# Reading an Interface: A Minibinder on the HTH-type Transcriptional Regulator Xre

The target is the HTH-type transcriptional regulator Xre from Oceanobacillus.

Target sequence: MLNQRLAALRNEKKNTQQEISIIIGVTRPAYTAYEKGTRTPDYNLVVKLADYFEVSVDYLLGRTDNRNLENEFNPISEISRLIKEYRVECSRFHEIDRWEAMGSDEMKELEKYFTYITDMAMKKQKYNK

Starting binder, the first parent: SSSLKESVLELIEEVIEDEEDKELLKKRVEKSEDLVDVFYVMRFIFSVLRNKLDEAEGEGKKEEKKIYLKRMFSLIDMTQEALNQ

Predicted starting complex, target first:
Amino acid sequence: MLNQRLAALRNEKKNTQQEISIIIGVTRPAYTAYEKGTRTPDYNLVVKLADYFEVSVDYLLGRTDNRNLENEFNPISEISRLIKEYRVECSRFHEIDRWEAMGSDEMKELEKYFTYITDMAMKKQKYNK
Amino acid sequence: SSSLKESVLELIEEVIEDEEDKELLKKRVEKSEDLVDVFYVMRFIFSVLRNKLDEAEGEGKKEEKKIYLKRMFSLIDMTQEALNQ
Repeated sequence: MLNQRLAALRNEKKNTQQEISIIIGVTRPAYTAYEKGTRTPDYNLVVKLADYFEVSVDYLLGRTDNRNLENEFNPISEISRLIKEYRVECSRFHEIDRWEAMGSDEMKELEKYFTYITDMAMKKQKYNK
Repeated sequence: SSSLKESVLELIEEVIEDEEDKELLKKRVEKSEDLVDVFYVMRFIFSVLRNKLDEAEGEGKKEEKKIYLKRMFSLIDMTQEALNQ
């Protein structure tokens, strides 16, 4: 179950096995073995994979079919608010105390926004081809 | 669009530490005909930068955080520019 879900999630993100191995800090052959089911990642690696793929540990372990992230997230409005807020502060970006207010949660939201705008850019590329 | 590839190749060189990993990512960028794989590599670089920023935060390395954050915003700006073309 874990191995099949890892392969599916990697294909959804369009990552190579090498790229996932870099993220979680293992060799590519080790990661390939996780996807084949010939090796099992330890709990720390499962948590890293869940975080990267934005799914729960329970989903990866096959304890649920629900990939639900705990989120009442409206990516457009919430990220637009954050970017506007931090871009105003980023006009003063050279002042270290302003950008230090951005923590891990803000970076995860920024990454969701980046995924959204790259999706739009990819659609534009496919239709122009 | 070839300007986008050049910018991403430079980011790979700056952000990815392992030489073999650099070459694999550069090949993916160079083989992309319609830039779709370029945007997927940009997402990957963004994730690497976020992880590096989290590590720098935990270690109190202010200058590294600043560099990583600037690169993350650069990726956003590059994508917004591509959308406006």

All structures and binding outcomes here are computed; none has been measured.

## Trial 1

What does F44I/D54E do? Both residues sit on binder helix 3. In the parent, F44 lies against E19, I22 and I23 of the target, while D54 only grazes target S104.

Prediction: the mutant ranks higher than the parent, and both changes carry forward. I44 keeps E19 and I23 but gives up I22, which binder L25 now covers. E54 sits near target D51, another acid, so it gains no obvious partner. A compact aliphatic side chain probably suits this partly greasy patch, though the pair leaves the credit unassigned.

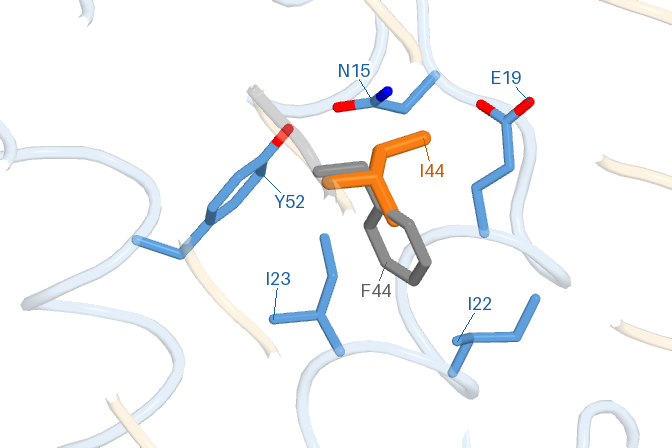
Close-up of F44I, with the old side chain in gray, the new one in orange and target residues N15, E19, I22, I23 and Y52 in blue. Each close-up shows one of several predicted models, with close polar atoms joined by dashes; a bond that most other predictions lack is treated as absent in the text.

## Trial 2

What follows from L11M/T79V? L11, on binder helix 1, has no steady contact with the target. T79, on helix 4, rests against target I117 and T118.

Prediction: binding is unchanged, and the parent stays. M11 still touches nothing on the target. V79 keeps both old neighbors and adds F114, as a greasier side chain might. Elsewhere, binder E55 loses its salt bridge with target K48, which may offset that extra contact.

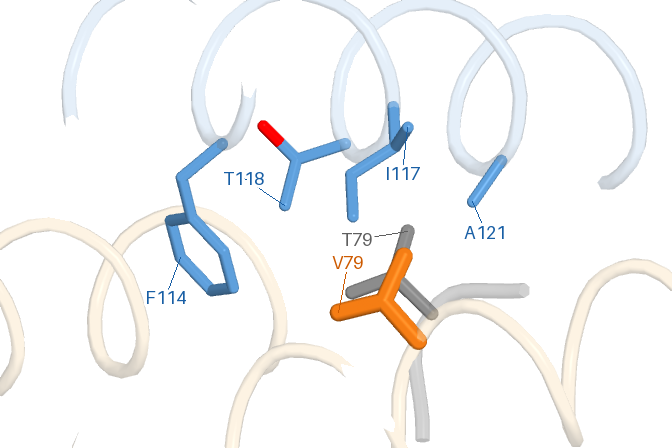
Close-up of T79V with target residues F114, I117, T118 and A121.

## Trial 3

How does L25V/L75Y compare with the parent? L25, on binder helix 2, covers target I22. L75, on helix 4, leans on target F114.

Prediction: affinity falls, and neither change is kept. V25 makes only light contact with target E19 and I22, while Y75 still meets F114. Binder I76 loses its own contact with F114. Valine is smaller than leucine and may fill the space at I22 poorly, but the two changes are not separated here.

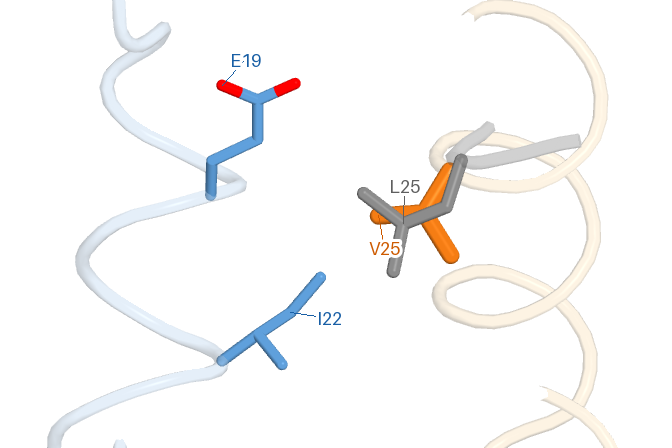
Close-up of L25V with target residues E19 and I22.

## Trial 4

Does D34Q/L35T matter? D34 lies in the loop before binder helix 3 and rests against target K129. L35 begins that helix and touches target Q125.

Prediction: the mutant ranks level with the parent, which remains in place. Q34 has no steady target contact, T35 only skims Q125, and binder R43 loses its contact with target M122. This edge of the interface probably contributes little.

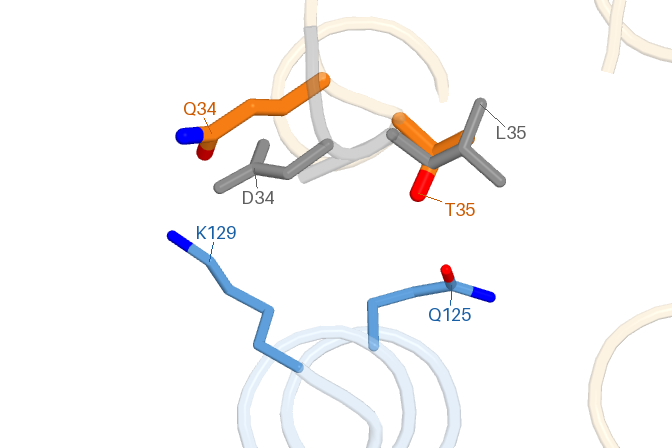
Close-up of D34Q/L35T with target residues Q125 and K129.

## Trial 5

What if D21 becomes histidine? D21, on binder helix 2, hydrogen-bonds to target Q18 and lies against target I22.

Prediction: D21H leaves affinity unchanged, so the parent keeps its aspartate. H21 makes the same two contacts, although binder L24 loses E19 and binder V48 loses I22. Both side chains are polar and can hydrogen-bond to glutamine, which may be why the swap is neutral.

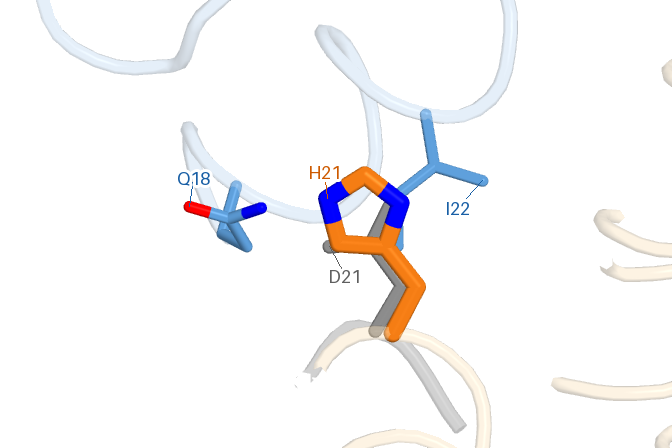
Close-up of D21H with target residues Q18 and I22.

## Trial 6

Can F39 give up its ring? This residue, on binder helix 3, nestles against target T118, A121 and M122.

Prediction: there is neither gain nor loss for F39L, and the parent is retained. L39 touches the same three residues. Some nearby contacts go, including binder V36 with M122, while the backbone of L35 gains a hydrogen bond to Q125. The spot seems to ask for a greasy side chain rather than an aromatic one.

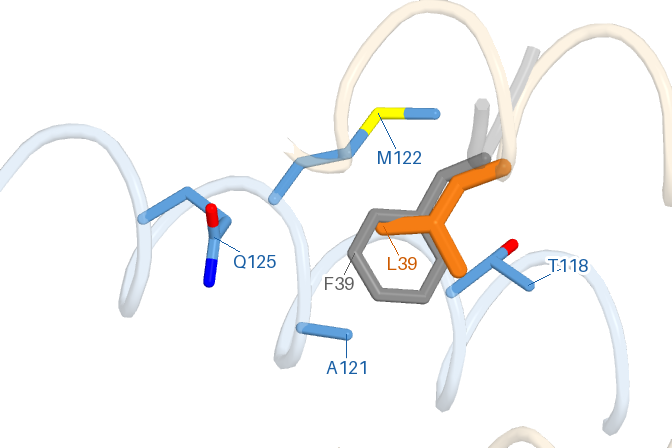
Close-up of F39L with target residues T118, A121, M122 and Q125.

## Trial 7

What does Y40F/Q80D bring? Y40, on binder helix 3, contacts target K14 and M122. Q80, on helix 4, hydrogen-bonds to target Y113.

Prediction: a large loss, and the parent stands. F40 turns up against target E19 instead. D80 trades its hydrogen bond for a salt bridge with target R87. Meanwhile, binder R28 loses its hydrogen bond to the backbone of K14 and its packing against E19. That weaker hold by R28 may contribute, but the contacts do not say which change is to blame.

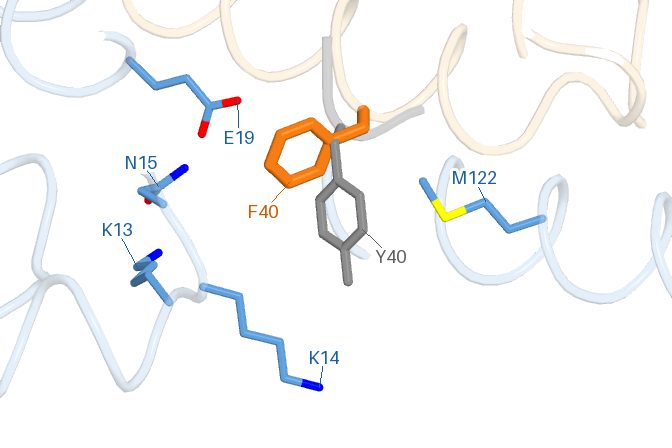
Close-up of Y40F with target residues K13, K14, N15, E19 and M122.

## Trial 8

How does R28D/I76Y fare? R28, on binder helix 2, forms a salt bridge with target E19, packs against it, and hydrogen-bonds to the backbone of K14. I76, on helix 4, sits among target L110, F114 and I117.

Prediction: binding is greatly reduced, and the parent is kept. The whole binder shifts. D28 has no steady target contact, Y76 meets I83, Y113 and I117, and binder D21 and L24 lose their contacts with Q18. Placing an acid where arginine had paired with E19 likely hurts, though I76Y may share the cost.

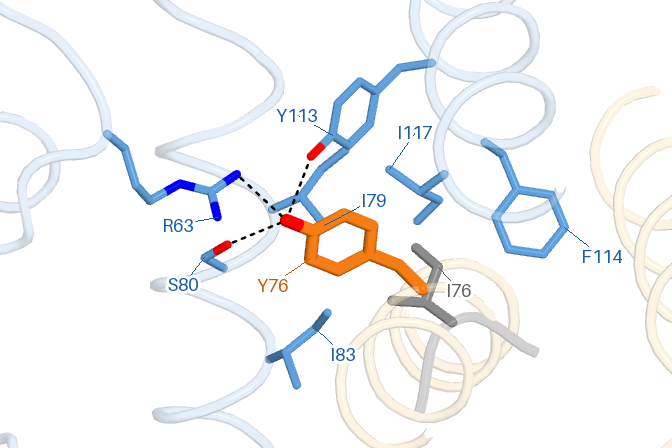
Close-up of I76Y with target residues R63, I79, S80, I83, Y113, F114 and I117.

## Trial 9

Are larger rings useful in L75F/L83F? Both residues are on binder helix 4. L75 touches target F114; L83 covers target M120 and A121, and its backbone hydrogen-bonds to K124.

Prediction: the mutant and the parent rank about the same, so nothing carries over. F75 still meets F114. F83 adds packing against K124 and keeps the backbone bond, but binder I76 loses F114. The added bulk seems to be tolerated without being rewarded.

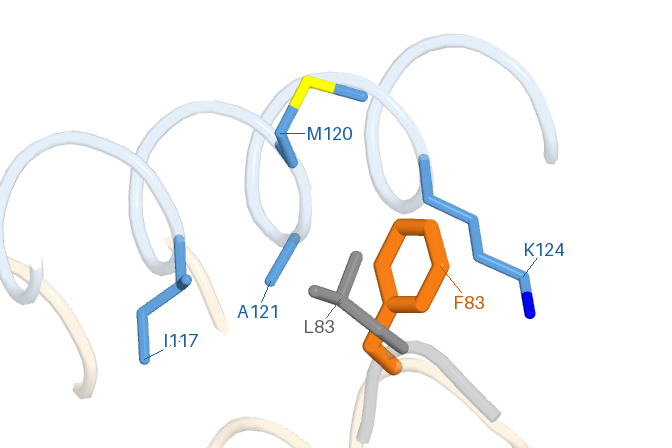
Close-up of L83F with target residues I117, M120, A121 and K124.

## Trial 10

What about V36I/L83T? V36, on binder helix 3, contacts target M122. L83 makes the M120, A121 and K124 contacts just described.

Prediction: affinity holds steady, and the parent goes on unaltered. I36 keeps M122 and adds Q125. T83 loses its packing against M120 and A121 but keeps the hydrogen bond to K124, which comes from its backbone and so need not depend on the side chain.

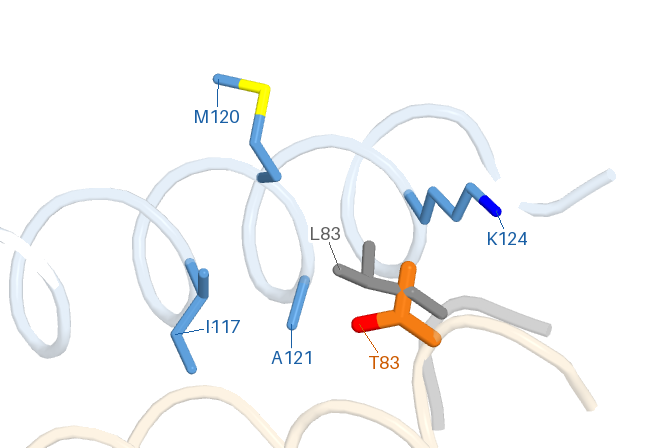
Close-up of L83T with target residues I117, M120, A121 and K124.

## Trial 11

What happens when Y40 alone becomes isoleucine? In the parent, this helix 3 residue lies against target K14 and M122.

Prediction: Y40I improves binding, and the mutant becomes the new parent. Yet I40 touches only K14, while binder L24 loses E19 and D34 loses K129. The contacts do not explain the gain. They do show that the tyrosine's hydroxyl is not essential here, so its absence alone is a poor explanation for the earlier Y40F/Q80D result.

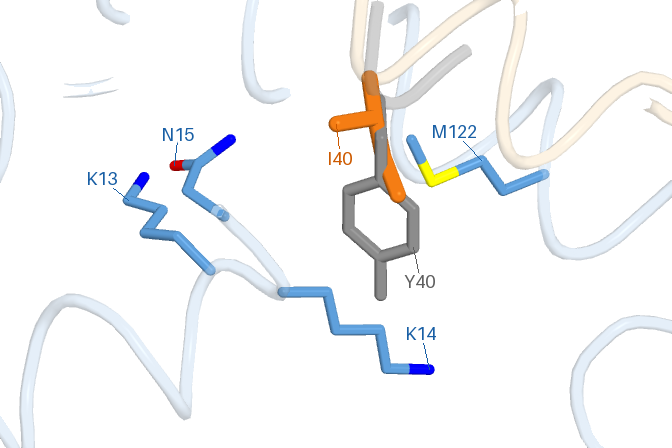
Close-up of Y40I with target residues K13, K14, N15 and M122.

## Trial 12

Does F46L/K65L shift the balance? F46, on binder helix 3, covers target L110, E111 and F114. K65, on helix 4, packs against target E100 and hydrogen-bonds to its backbone.

Prediction: no change in rank, and the parent continues. L46 keeps only F114. L65 meets W99 and E100, and binder R50 loses its salt bridge with D51. New contacts, such as binder Y68 with M107, may compensate.

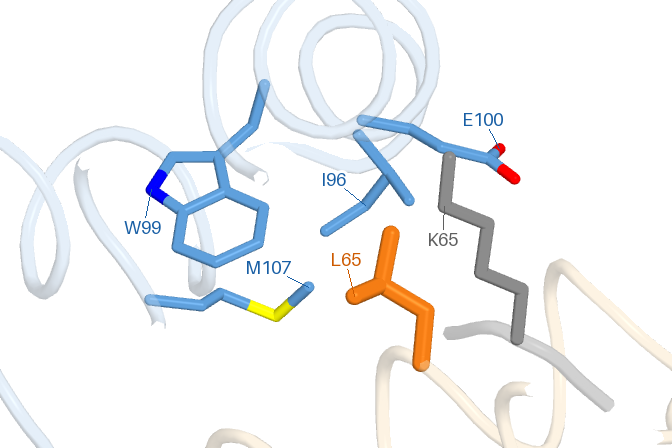
Close-up of K65L with target residues I96, W99, E100 and M107.

## Trial 13

Would a larger side chain help at position 25? L25, on binder helix 2, sits over target I22.

Prediction: affinity is lower for L25F, and leucine stays in the parent. F25 touches both E19 and I22, but binder V48 loses I22, while N51 and E55 lose K48. The bulky ring perhaps disturbs its neighbors; more contact at one residue is no guarantee of a better interface.

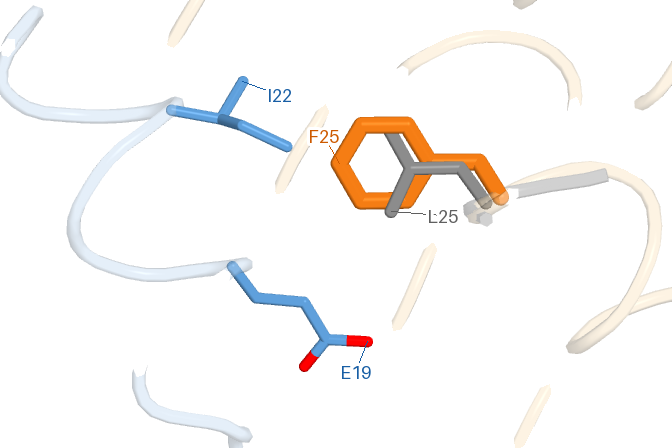
Close-up of L25F with target residues E19 and I22.

## Trial 14

Is the length of the acid at position 55 important? E55, on binder helix 3, forms a salt bridge with target K48.

Prediction: E55D ranks no differently, and the parent holds. D55 only brushes K48, plausibly because its side chain is shorter. Binder K62 picks up a salt bridge with target E100, which may make up the difference.

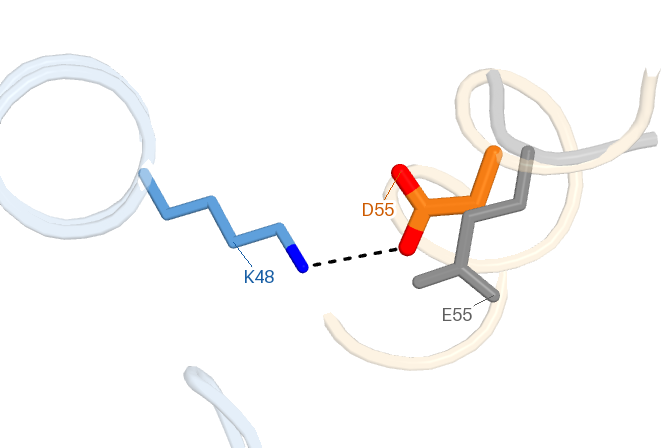
Close-up of E55D with target residue K48.

## Trial 15

What is R43 worth? On binder helix 3, it packs against target F114, T115 and M122, hydrogen-bonds to T118 and to the backbone of T115, and forms a salt bridge with D119. It also sits near K13, another positive charge.

Prediction: R43V causes a large loss, and arginine remains in the parent. V43 retains only greasy contact with F114 and T118. Binder D21 and L24 also lose their hold on Q18. Valine cannot replace arginine's charge or side-chain hydrogen bonds, a likely reason for the drop.

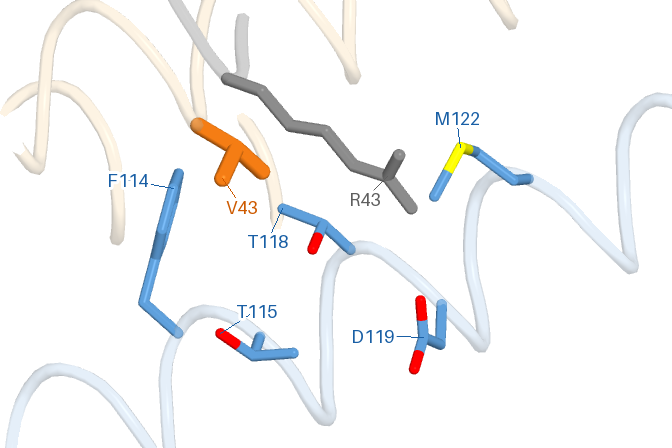
Close-up of R43V with target residues F114, T115, T118, D119 and M122.

## Trial 16

Can methionine stand in for L24? This binder helix 2 residue rests against target Q18.

Prediction: L24M neither raises nor lowers affinity, and the parent is unchanged. M24 touches Q18 and E19, binder L25 adds E19, and binder E54 gains a hydrogen bond to S104. Similar size and greasiness may account for the even result.

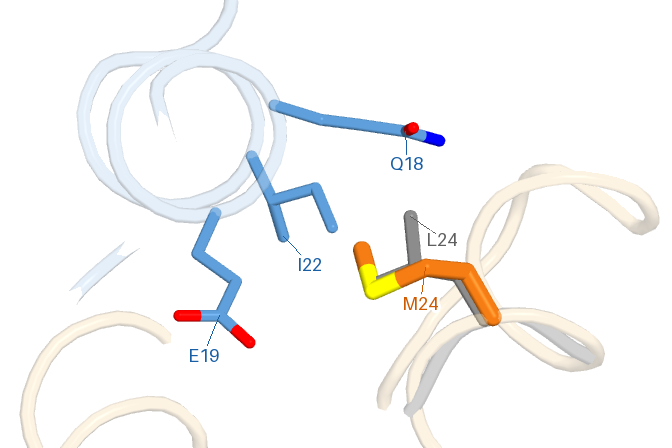
Close-up of L24M with target residues Q18, E19 and I22.

## Trial 17

What does D21H/I44T do? D21 again bonds to target Q18 and touches I22. I44 lies against target E19 and I23.

Prediction: the mutant ranks lower, and neither change is kept. H21 preserves its contacts, while T44 keeps only I23. Binder N51 and E55 lose K48, though D34 gains a salt bridge with K129. Since D21H alone was neutral in an earlier parent, suspicion falls on the more polar threonine, without proof.

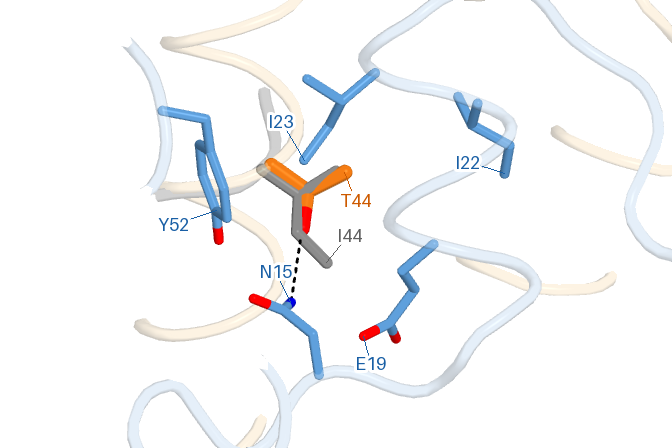
Close-up of I44T with target residues N15, E19, I22, I23 and Y52.

## Trial 18

What becomes of R28Q/L75K? R28 pairs with target E19 and hydrogen-bonds to the backbone of K14; L75 leans on target F114.

Prediction: binding falls sharply, and the parent survives intact. The model cannot place this mutant reliably, so its new contacts cannot be read. Glutamine lacks the charge to pair with E19, and lysine puts a charge beside an aromatic ring; either could contribute.

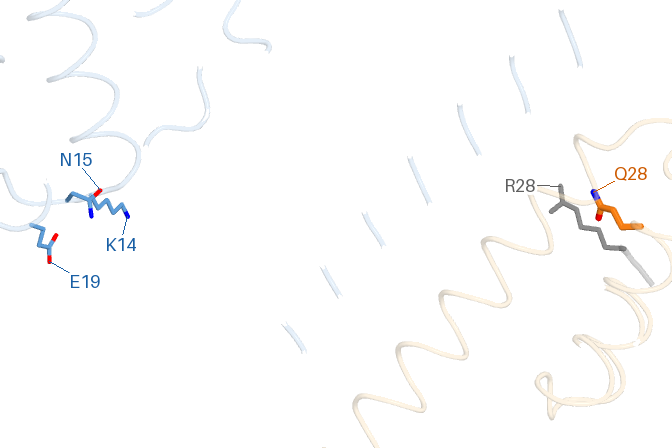
Close-up of R28Q with target residues K14, N15 and E19.

## The overall best

The best design is the parent from Trial 11, carrying F44I/D54E and Y40I. It ranks far higher than the starting binder.

Final sequence: SSSLKESVLELIEEVIEDEEDKELLKKRVEKSEDLVDVFIVMRIIFSVLRNKLEEAEGEGKKEEKKIYLKRMFSLIDMTQEALNQ

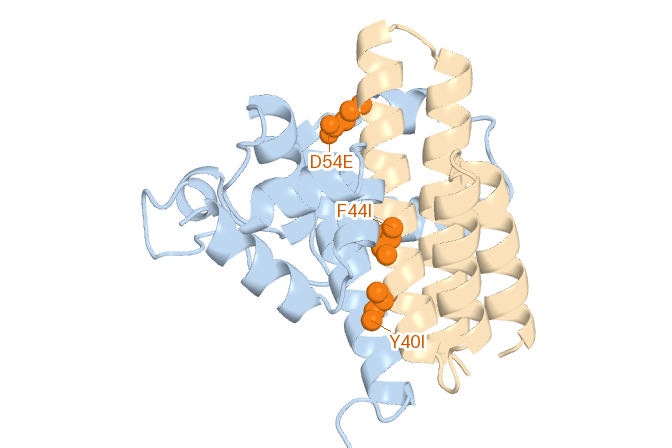
The whole final complex, with the target in pale blue, the binder in pale orange and the side chains that differ from the start as orange spheres.

## What this target wants from a binder

The predictions favor arginine at binder position 43, where it reaches D119, T118 and the backbone of T115; this is the clearest single requirement. They also favor arginine at 28, facing E19 and K14, although both replacements there came with a second change.

Position 25 favors leucine: phenylalanine alone ranks lower, as does valine in a pair. Isoleucine looks best at 44, beside E19 and I23, but both tests there were paired. At 40, isoleucine outranks tyrosine for reasons the contacts leave open.

Other places are more forgiving. Position 39 accepts leucine or phenylalanine against T118, A121 and M122, and 24 accepts leucine or methionine. Positions 21 and 55 tolerate the single swaps tried, while 83 tolerates phenylalanine or threonine in pairs.

The predictions advise against removing the arginines that face E19 and D119, and against judging a change by its contact count alone.